Interviewer: The target is a DUF2188 domain-containing protein from Hyphomicrobiales: MVTVQSGRHTYYVVQSFSLADGGYVMDKPIEARSEEAALAAARRLAVTKAVTLAFSRAGDPATGEFDGAVLIFSNGELPEELAGALGV

The starting binder is a nanobody: EVQLVESGGGLVQPGGSLTLSCAASGSTFSHLYMAWYRQAPGKKRELVAGIGPGGFTRYMDSVKGRFTISRDNAKNSVYLQMNSLRAEDTAVYYCAAVEFTPPGIVYYWGQGTLVTVSS

Computed backbone of the complex, before any changes:
Amino acid sequence: MVTVQSGRHTYYVVQSFSLADGGYVMDKPIEARSEEAALAAARRLAVTKAVTLAFSRAGDPATGEFDGAVLIFSNGELPEELAGALGV
Amino acid sequence: EVQLVESGGGLVQPGGSLTLSCAASGSTFSHLYMAWYRQAPGKKRELVAGIGPGGFTRYMDSVKGRFTISRDNAKNSVYLQMNSLRAEDTAVYYCAAVEFTPPGIVYYWGQGTLVTVSS
């Protein structure tokens, strides 16, 4: 049985995309320490990147049970499959 | 890691119908966003239809009303029912999955199945 202390974690991810021949190239994602840090990083990247988004995933890494991704920030024309996956 | 295997492609006459299938393995299927893409010669790969973990669907405009995407979580499969097929639907069709993971966004692709619509 997992205790409350070892249970749920929230992960914050910043994902940007660069333009290359024929479309977007996914940059290396950034893990942020908080929602506020993710938002700050995403806003900075949005100045130069074609698409930038930040999302959170809350769940229990020990069991693999996670809630759906929660969008924190987006800028630029989001790829259609990601818009569909995020419900936007 | 997710593995995707498409089937059901072939030659069909205009106005005909075809069902594509995609079997997934290697991850929890019910959490994946699943999609069909297609690529015709000389054209960019384009999203045809997608279906989310909760069953919400999206379609490109040119296939709305003719194509239906569905999923069967018990069989770890996604399907594309294609009706009223036209010559411009000729393409290689790819099954795709998208997973939002804590390290980042991960895309998975199948090998593709050819659909030819021709007299």
């Amino acid at each position: 049985m997992v205790t409350v202390q070892s249970g749920r974690h929230t992960y914050y991810v910043v994902q940007s995309f660069s333009l290359a021949d024929g479309g977007y190239v996914m940059d290396k994602p950034i893990e942020a320490r908080s929602e506020e840090a993710a938002l700050a990083a995403a806003r900075r990247l949005a100045v130069t990147k074609a698409v930038t988004l930040a999302f959170s995933r809350a769940g229990d890494p020990a069991t693999g049970e996670f809630d759906g991704a929660v969008l924190i920030f987006s800028n630029g024309e989001l790829p259609e499959e990601l818009a569909g996956a995020l419900g936007v | 890691e997710v593995q995707l295997v498409e089937s059901g492609g072939g030659l069909v006459q205009p106005g005909g119908s075809l069902t594509l299938s995609c079997a997934a393995s290697g991850s929890t299927f019910s959490h994946l966003y699943m999609a069909w893409y297609r690529q015709a010669p000389g054209k960019k790969r384009e999203l045809v239809a997608g279906i989310g973990p909760g069953g919400f669907t999206r379609y490109m405009d040119s296939v709305k009303g003719r194509f239906t995407i569905s999923r069967d979580n018990a069989k770890n499969s996604v399907y594309l029912q294609m009706n009223s097929l036209r010559a411009e639907d000729t393409a290689v069709y790819y099954c795709a999955a998208v997973e939002f993971t804590p390290p980042g966004i991960v895309y998975y692709w199948g090998q593709g199945t050819l659909v030819t619509v021709s007299s």

Where do they meet?

Designer: The binder's CDR3 lies across target strands bearing Met26 and Phe55, while residues from all three CDRs and the framework meet the target's helix from Glu80 to Leu86. Numbering is sequential along each chain, not by an antibody scheme. All structures and binding changes here are computed, not measured.

Interviewer: Take that design as the template. Binder Tyr107 rests against target Met26, Glu81 and Leu82, and hydrogen-bonds to Glu81. What does Y107W do?

Designer: Predicted binding is weaker, with no reliable pose. Tryptophan is bulkier and lacks the hydroxyl, so it may suit the glutamate less well.

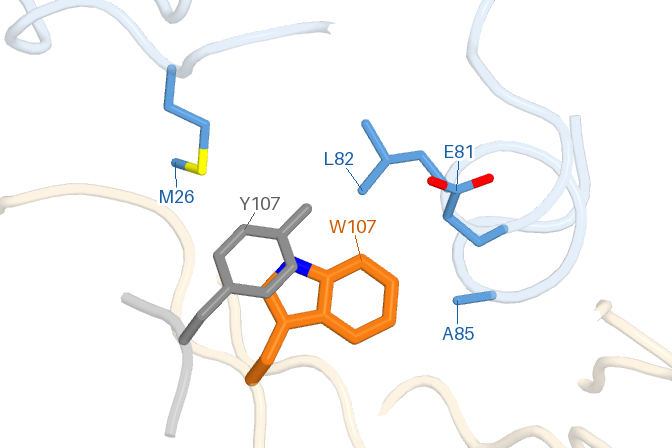
Y107W, with the old side chain gray, the new one orange, and target Met26, Glu81, Leu82 and Ala85 blue. Dashes in these pictures mark polar contacts in a single prediction; the text counts only contacts that most of the models share.

Interviewer: And Y107L, at the same spot?

Designer: Computed binding goes down, and the placement is uncertain. Leucine is hydrophobic but offers target Glu81 no polar partner, which may be the cost.

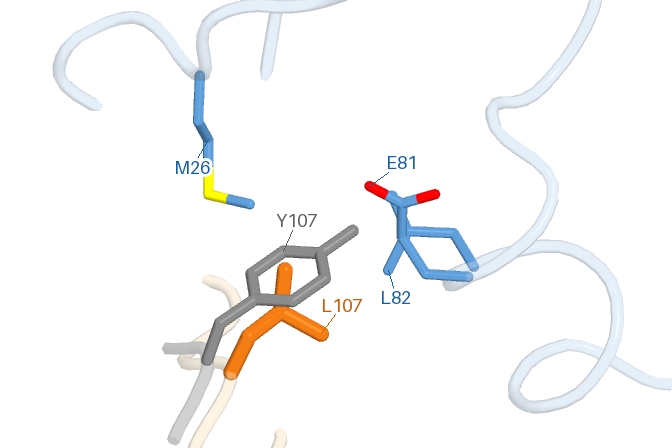
Y107L beside target Met26, Glu81 and Leu82.

Interviewer: Binder Phe56, in CDR2, has no consistent target contact. What about F56G?

Designer: It is predicted to improve binding and becomes the template. Glycine makes no steady contact either, but binder Arg58 now reaches target Ala83. Perhaps the loop settles differently, though the contacts don't establish why.

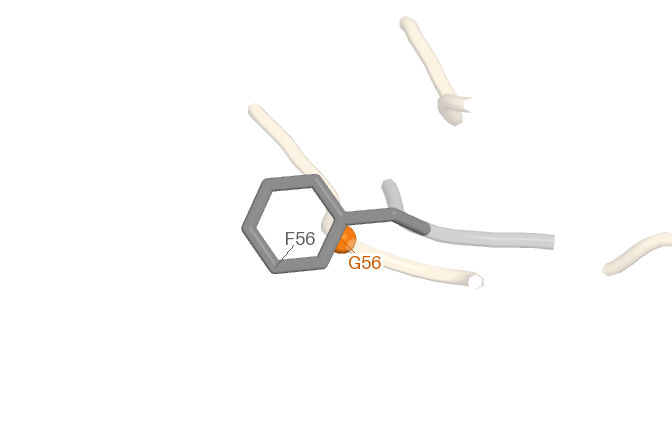
F56G, with no target residue near enough to draw.

Interviewer: Binder Tyr107 still touches target Met26 and hydrogen-bonds to Glu81. How does Y107N fare?

Designer: Predicted binding is far weaker, without a dependable pose. Asparagine is polar, but probably too short to span those residues.

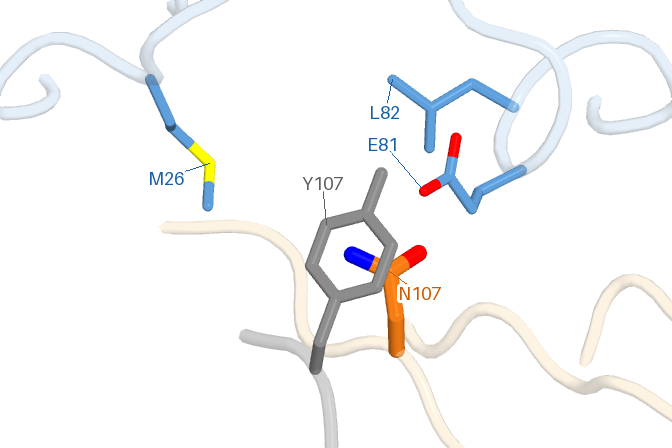
Y107N near target Met26, Glu81 and Leu82.

Interviewer: Binder Phe100 nestles among target Phe55, Ala69, Leu82, Ala85 and Leu86, its backbone hydrogen-bonding to Arg57. Binder Gly104 grazes target Val13, Gln15, Pro29 and Phe55. What of F100Y+G104P?

Designer: That variant is much less likely to bind, by the model, and has no clear placement. A hydroxyl may be unwelcome in that hydrophobic pocket, or proline may distort the loop; the effects can't be separated.

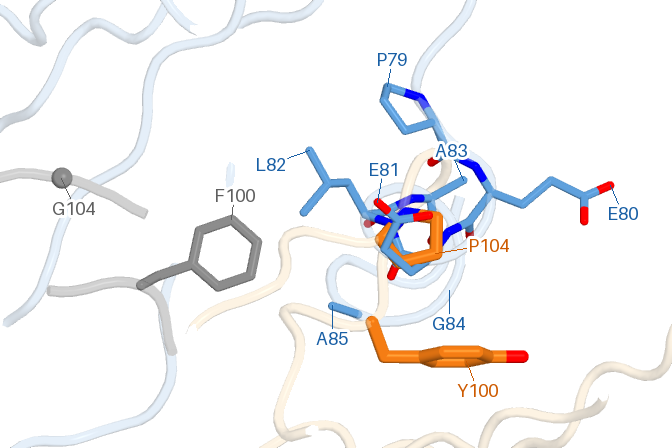
F100Y+G104P laid onto the template's pose, with target Pro79 through Ala85.

Interviewer: Binder Tyr33 contacts target Glu81, Gly84 and Ala85, and binder Pro102 meets target Tyr11 and Phe66. What happens with Y33N+P102Y?

Designer: Computed binding goes down. Asn33 touches target Ala85 and Leu86, while Tyr102 keeps target Tyr11, loses Phe66 and hydrogen-bonds to Glu31. Binder Tyr37's hydrogen bond shifts to target Glu81's backbone, and binder Phe100 and Ile105 lose some packing. The losses may outweigh the gains, but neither mutation can be singled out.

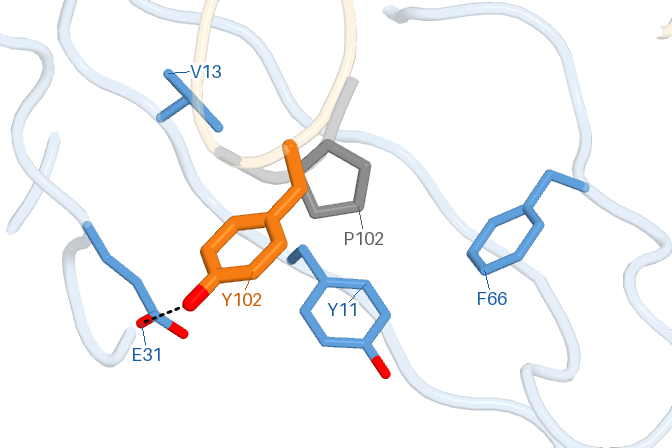
P102Y among target Tyr11, Val13, Glu31 and Phe66.

Interviewer: And F100I+G104I, replacing the binder's pocket phenylalanine and lightly touching glycine?

Designer: It is predicted to impair binding severely, and no trustworthy pose emerges. The pocket may need a flat ring, or position 104 may lack room for a side chain.

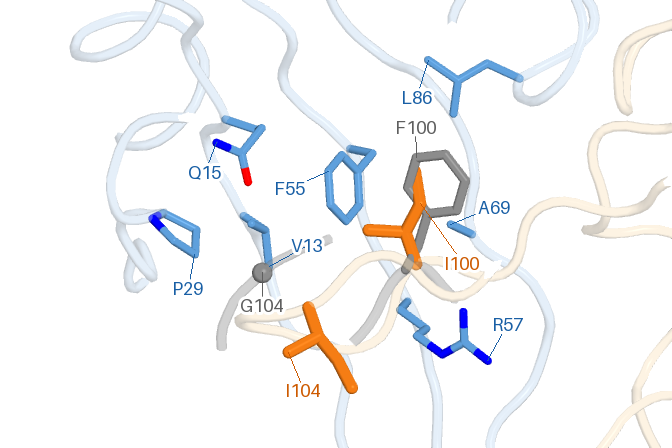
F100I+G104I with target Val13, Gln15, Pro29, Phe55, Arg57, Ala69 and Leu86.

Interviewer: Binder Arg58 lies along target Ala83 and Gly84 and hydrogen-bonds to Val88's backbone. What does R58V do?

Designer: Computed binding drops sharply, leaving the pose unresolved. Valine has neither the reach nor a side-chain donor, which probably matters here.

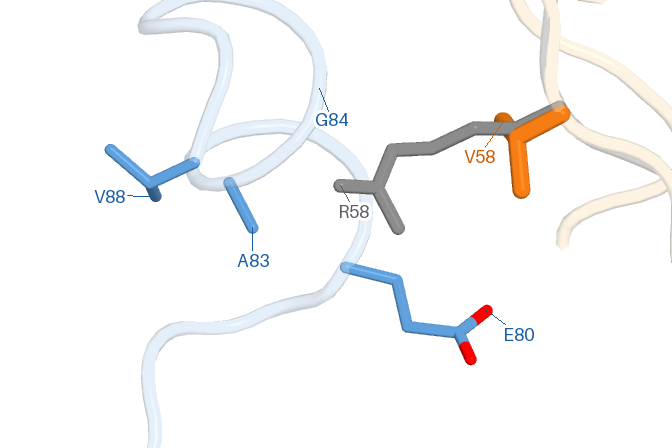
R58V laid onto the template's pose, near target Glu80, Ala83, Gly84 and Val88.

Interviewer: Binder Pro103, in CDR3, just brushes target Pro29. What about P103T?

Designer: Predicted binding is stronger, so it joins F56G in the template. Threonine lightly touches target Val13, Pro29 and Glu31, while binder Ile105 loses target Leu53. Those contacts hardly explain the gain; a less constrained backbone might.

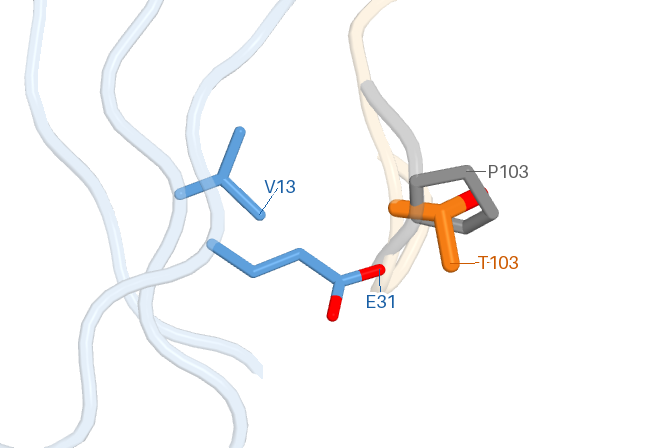
P103T beside target Val13 and Glu31.

Interviewer: In CDR1, binder His31 leans on target Asp67 and Gly68. How does H31G compare?

Designer: Computed binding is about the same, and the template keeps histidine. Glycine gives up those contacts, while binder Ile105 regains target Leu53. The histidine's contribution seems dispensable.

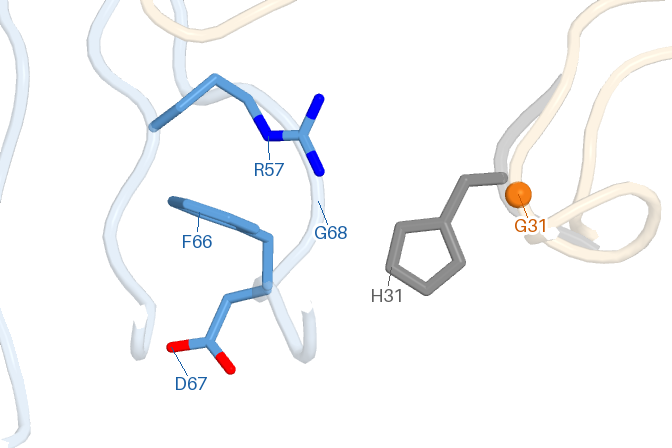
H31G near target Arg57, Phe66, Asp67 and Gly68.

Interviewer: In this template, binder Arg58 only skims target Glu80, Ala83, Gly84 and Val88. And R58E?

Designer: By the model, it is far less likely to bind, with no settled pose. Glutamate's side chain cannot donate a hydrogen bond to the backbone, and target Glu80 may repel it.

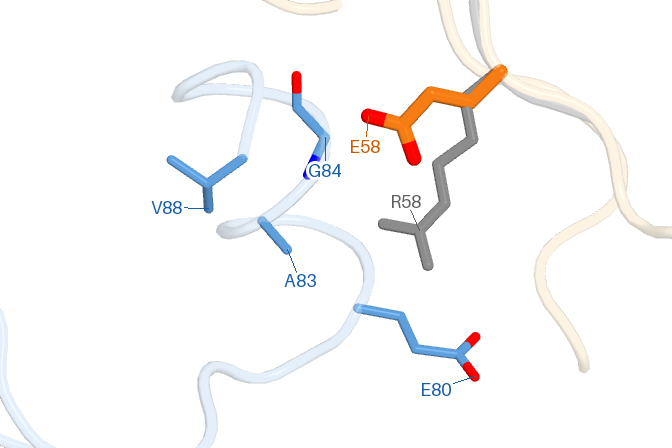
R58E laid onto the template's pose, beside target Glu80, Ala83, Gly84 and Val88.

Interviewer: What about T103W, where binder Thr103 grazes target Val13, Pro29 and Glu31?

Designer: Predicted binding is essentially unchanged, so threonine stays. Even tryptophan only brushes target Tyr11, Val13, Pro29 and Phe66, suggesting a tolerant position at the rim.

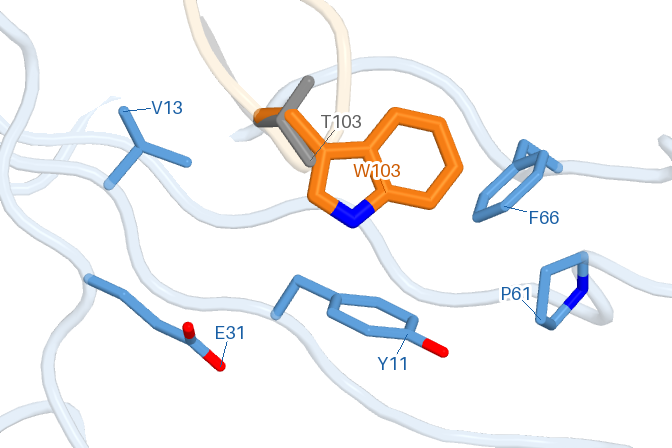
T103W with target Tyr11, Val13, Glu31, Pro61 and Phe66.

Interviewer: Binder Ile105 sits against target Gln15, Phe55 and Leu82. What follows from I105Q?

Designer: Computed binding falls steeply, and the binder can't be placed reliably. A polar amide is probably a poor substitute on this largely hydrophobic patch.

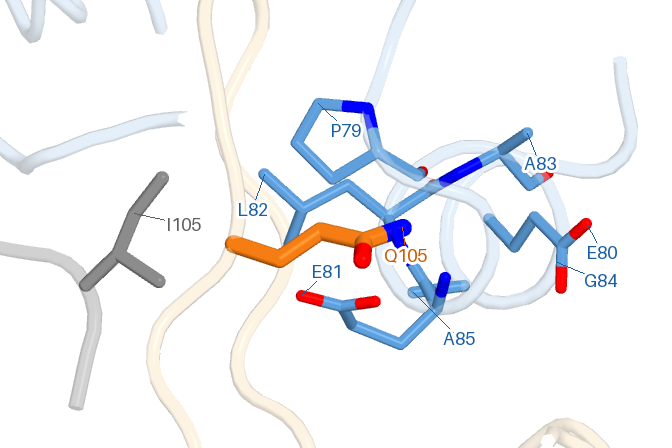
I105Q laid onto the template's pose, with target Pro79 through Ala85.

Interviewer: Binder Gly104 skims target Val13, Pro29 and Phe55, and binder Tyr107 contacts target Met26, Glu81 and Leu82. How does G104I+Y107K do?

Designer: Predicted binding is much weaker, with no clear pose. Lysine could in principle pair with target Glu81, but its effect is not isolated. Every variant replacing binder Gly104 so far fares badly, always alongside another mutation.

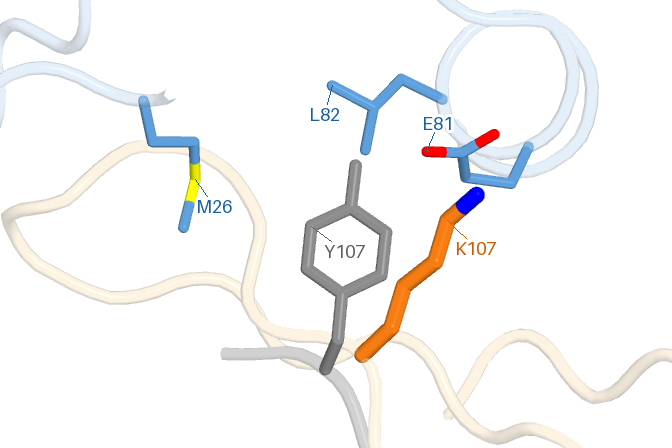
Y107K laid onto the template's pose, near target Met26, Glu81 and Leu82.

Interviewer: And Y107D alone, replacing that tyrosine and its hydrogen bond to target Glu81?

Designer: It is predicted to impair binding greatly, and the pose is undetermined. Aspartate likely sacrifices packing while bringing a negative charge toward the glutamate.

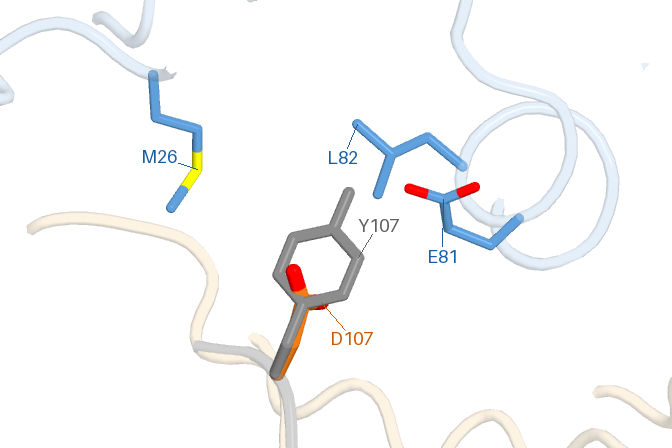
Y107D laid onto the template's pose, beside target Met26, Glu81 and Leu82.

Interviewer: Binder Tyr33 touches target Glu81, Gly84 and Ala85, sharing that glutamate with binder Tyr107. What does Y33G+Y107R give?

Designer: Computed binding goes up, and this variant becomes the template. Arg107 packs against target Met26 and forms a salt bridge with Glu81, while Gly33 only grazes target Ala85. Binder Tyr37 gains packing against target Glu81. Target Gly84 gains contact with binder Leu47 and a backbone hydrogen bond with binder Ile51, though binder Val98 and Phe100 shed some contacts. Charge pairing may help, and removing the ring at 33 may let the helix approach, but neither mutation is tested alone.

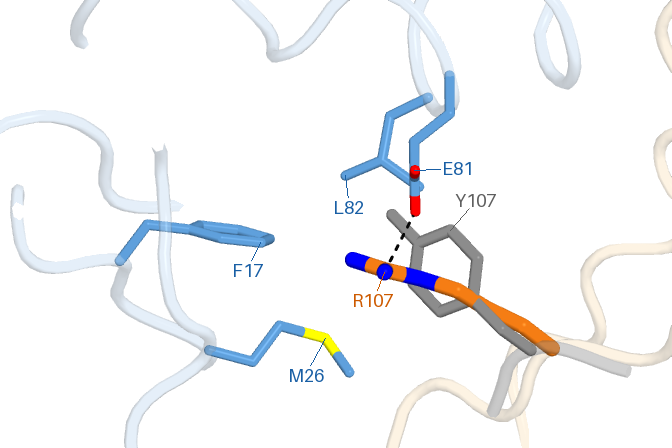
Y107R among target Phe17, Met26, Glu81 and Leu82.

Interviewer: Binder Thr101 lightly touches target Val13, Phe55 and Arg57. What about T101E?

Designer: The variant is much less likely to bind, by the model, and lacks a reliable pose. Despite the nearby arginine, a charge beside hydrophobic residues may be costly, although such faint contacts leave the cause open.

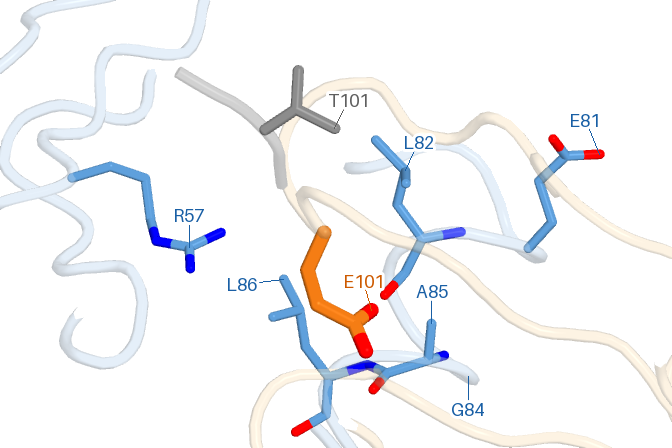
T101E laid onto the template's pose, with target Arg57, Glu81, Leu82 and Gly84 through Leu86.

Interviewer: Which design ranks highest overall?

Designer: The one carrying Y33G+F56G+P103T+Y107R. Its predicted binding is far stronger than the starting design's, with moderate confidence in the interface. Its sequence is: EVQLVESGGGLVQPGGSLTLSCAASGSTFSHLGMAWYRQAPGKKRELVAGIGPGGGTRYMDSVKGRFTISRDNAKNSVYLQMNSLRAEDTAVYYCAAVEFTPTGIVRYWGQGTLVTVSS

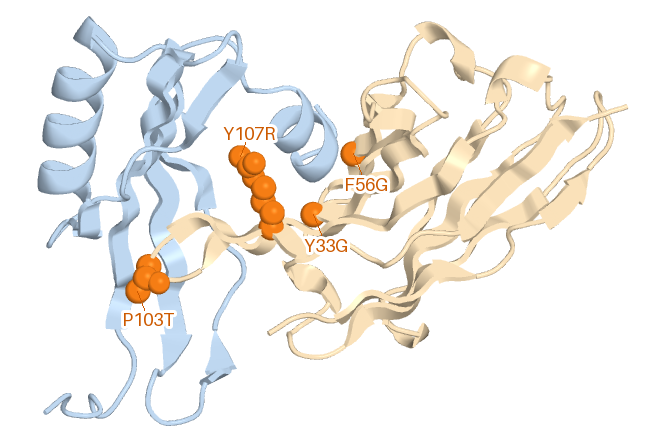
The final complex, target pale blue and binder pale orange, with side chains that differ from the start as orange spheres.

Interviewer: So what does this target want from a binder?

Designer: The predictions favor a hydrophobic CDR3 center, with binder Phe100 and Ile105 against the patch around target Phe55, and binder Pro102 against target Tyr11 and Phe66. At binder position 107 they favor a long side chain that covers target Met26 and gives Glu81 a polar partner: tyrosine serves, and arginine together with glycine at 33 ranks higher. Binder Arg58 is preferred for reaching target Val88's backbone, while binder Tyr37, Leu47 and the CDR2 backbone line the helix and its end.

Elsewhere in the binder, they favor glycine over phenylalanine at 56 and threonine over proline at 103, and tolerate Trp103 or Gly31. They disfavor acidic residues at 58, 101 and 107, valine at 58, glutamine at 105, and tryptophan, leucine or asparagine at 107. Keeping Phe100 and Gly104 looks prudent, though that evidence comes only from paired mutations.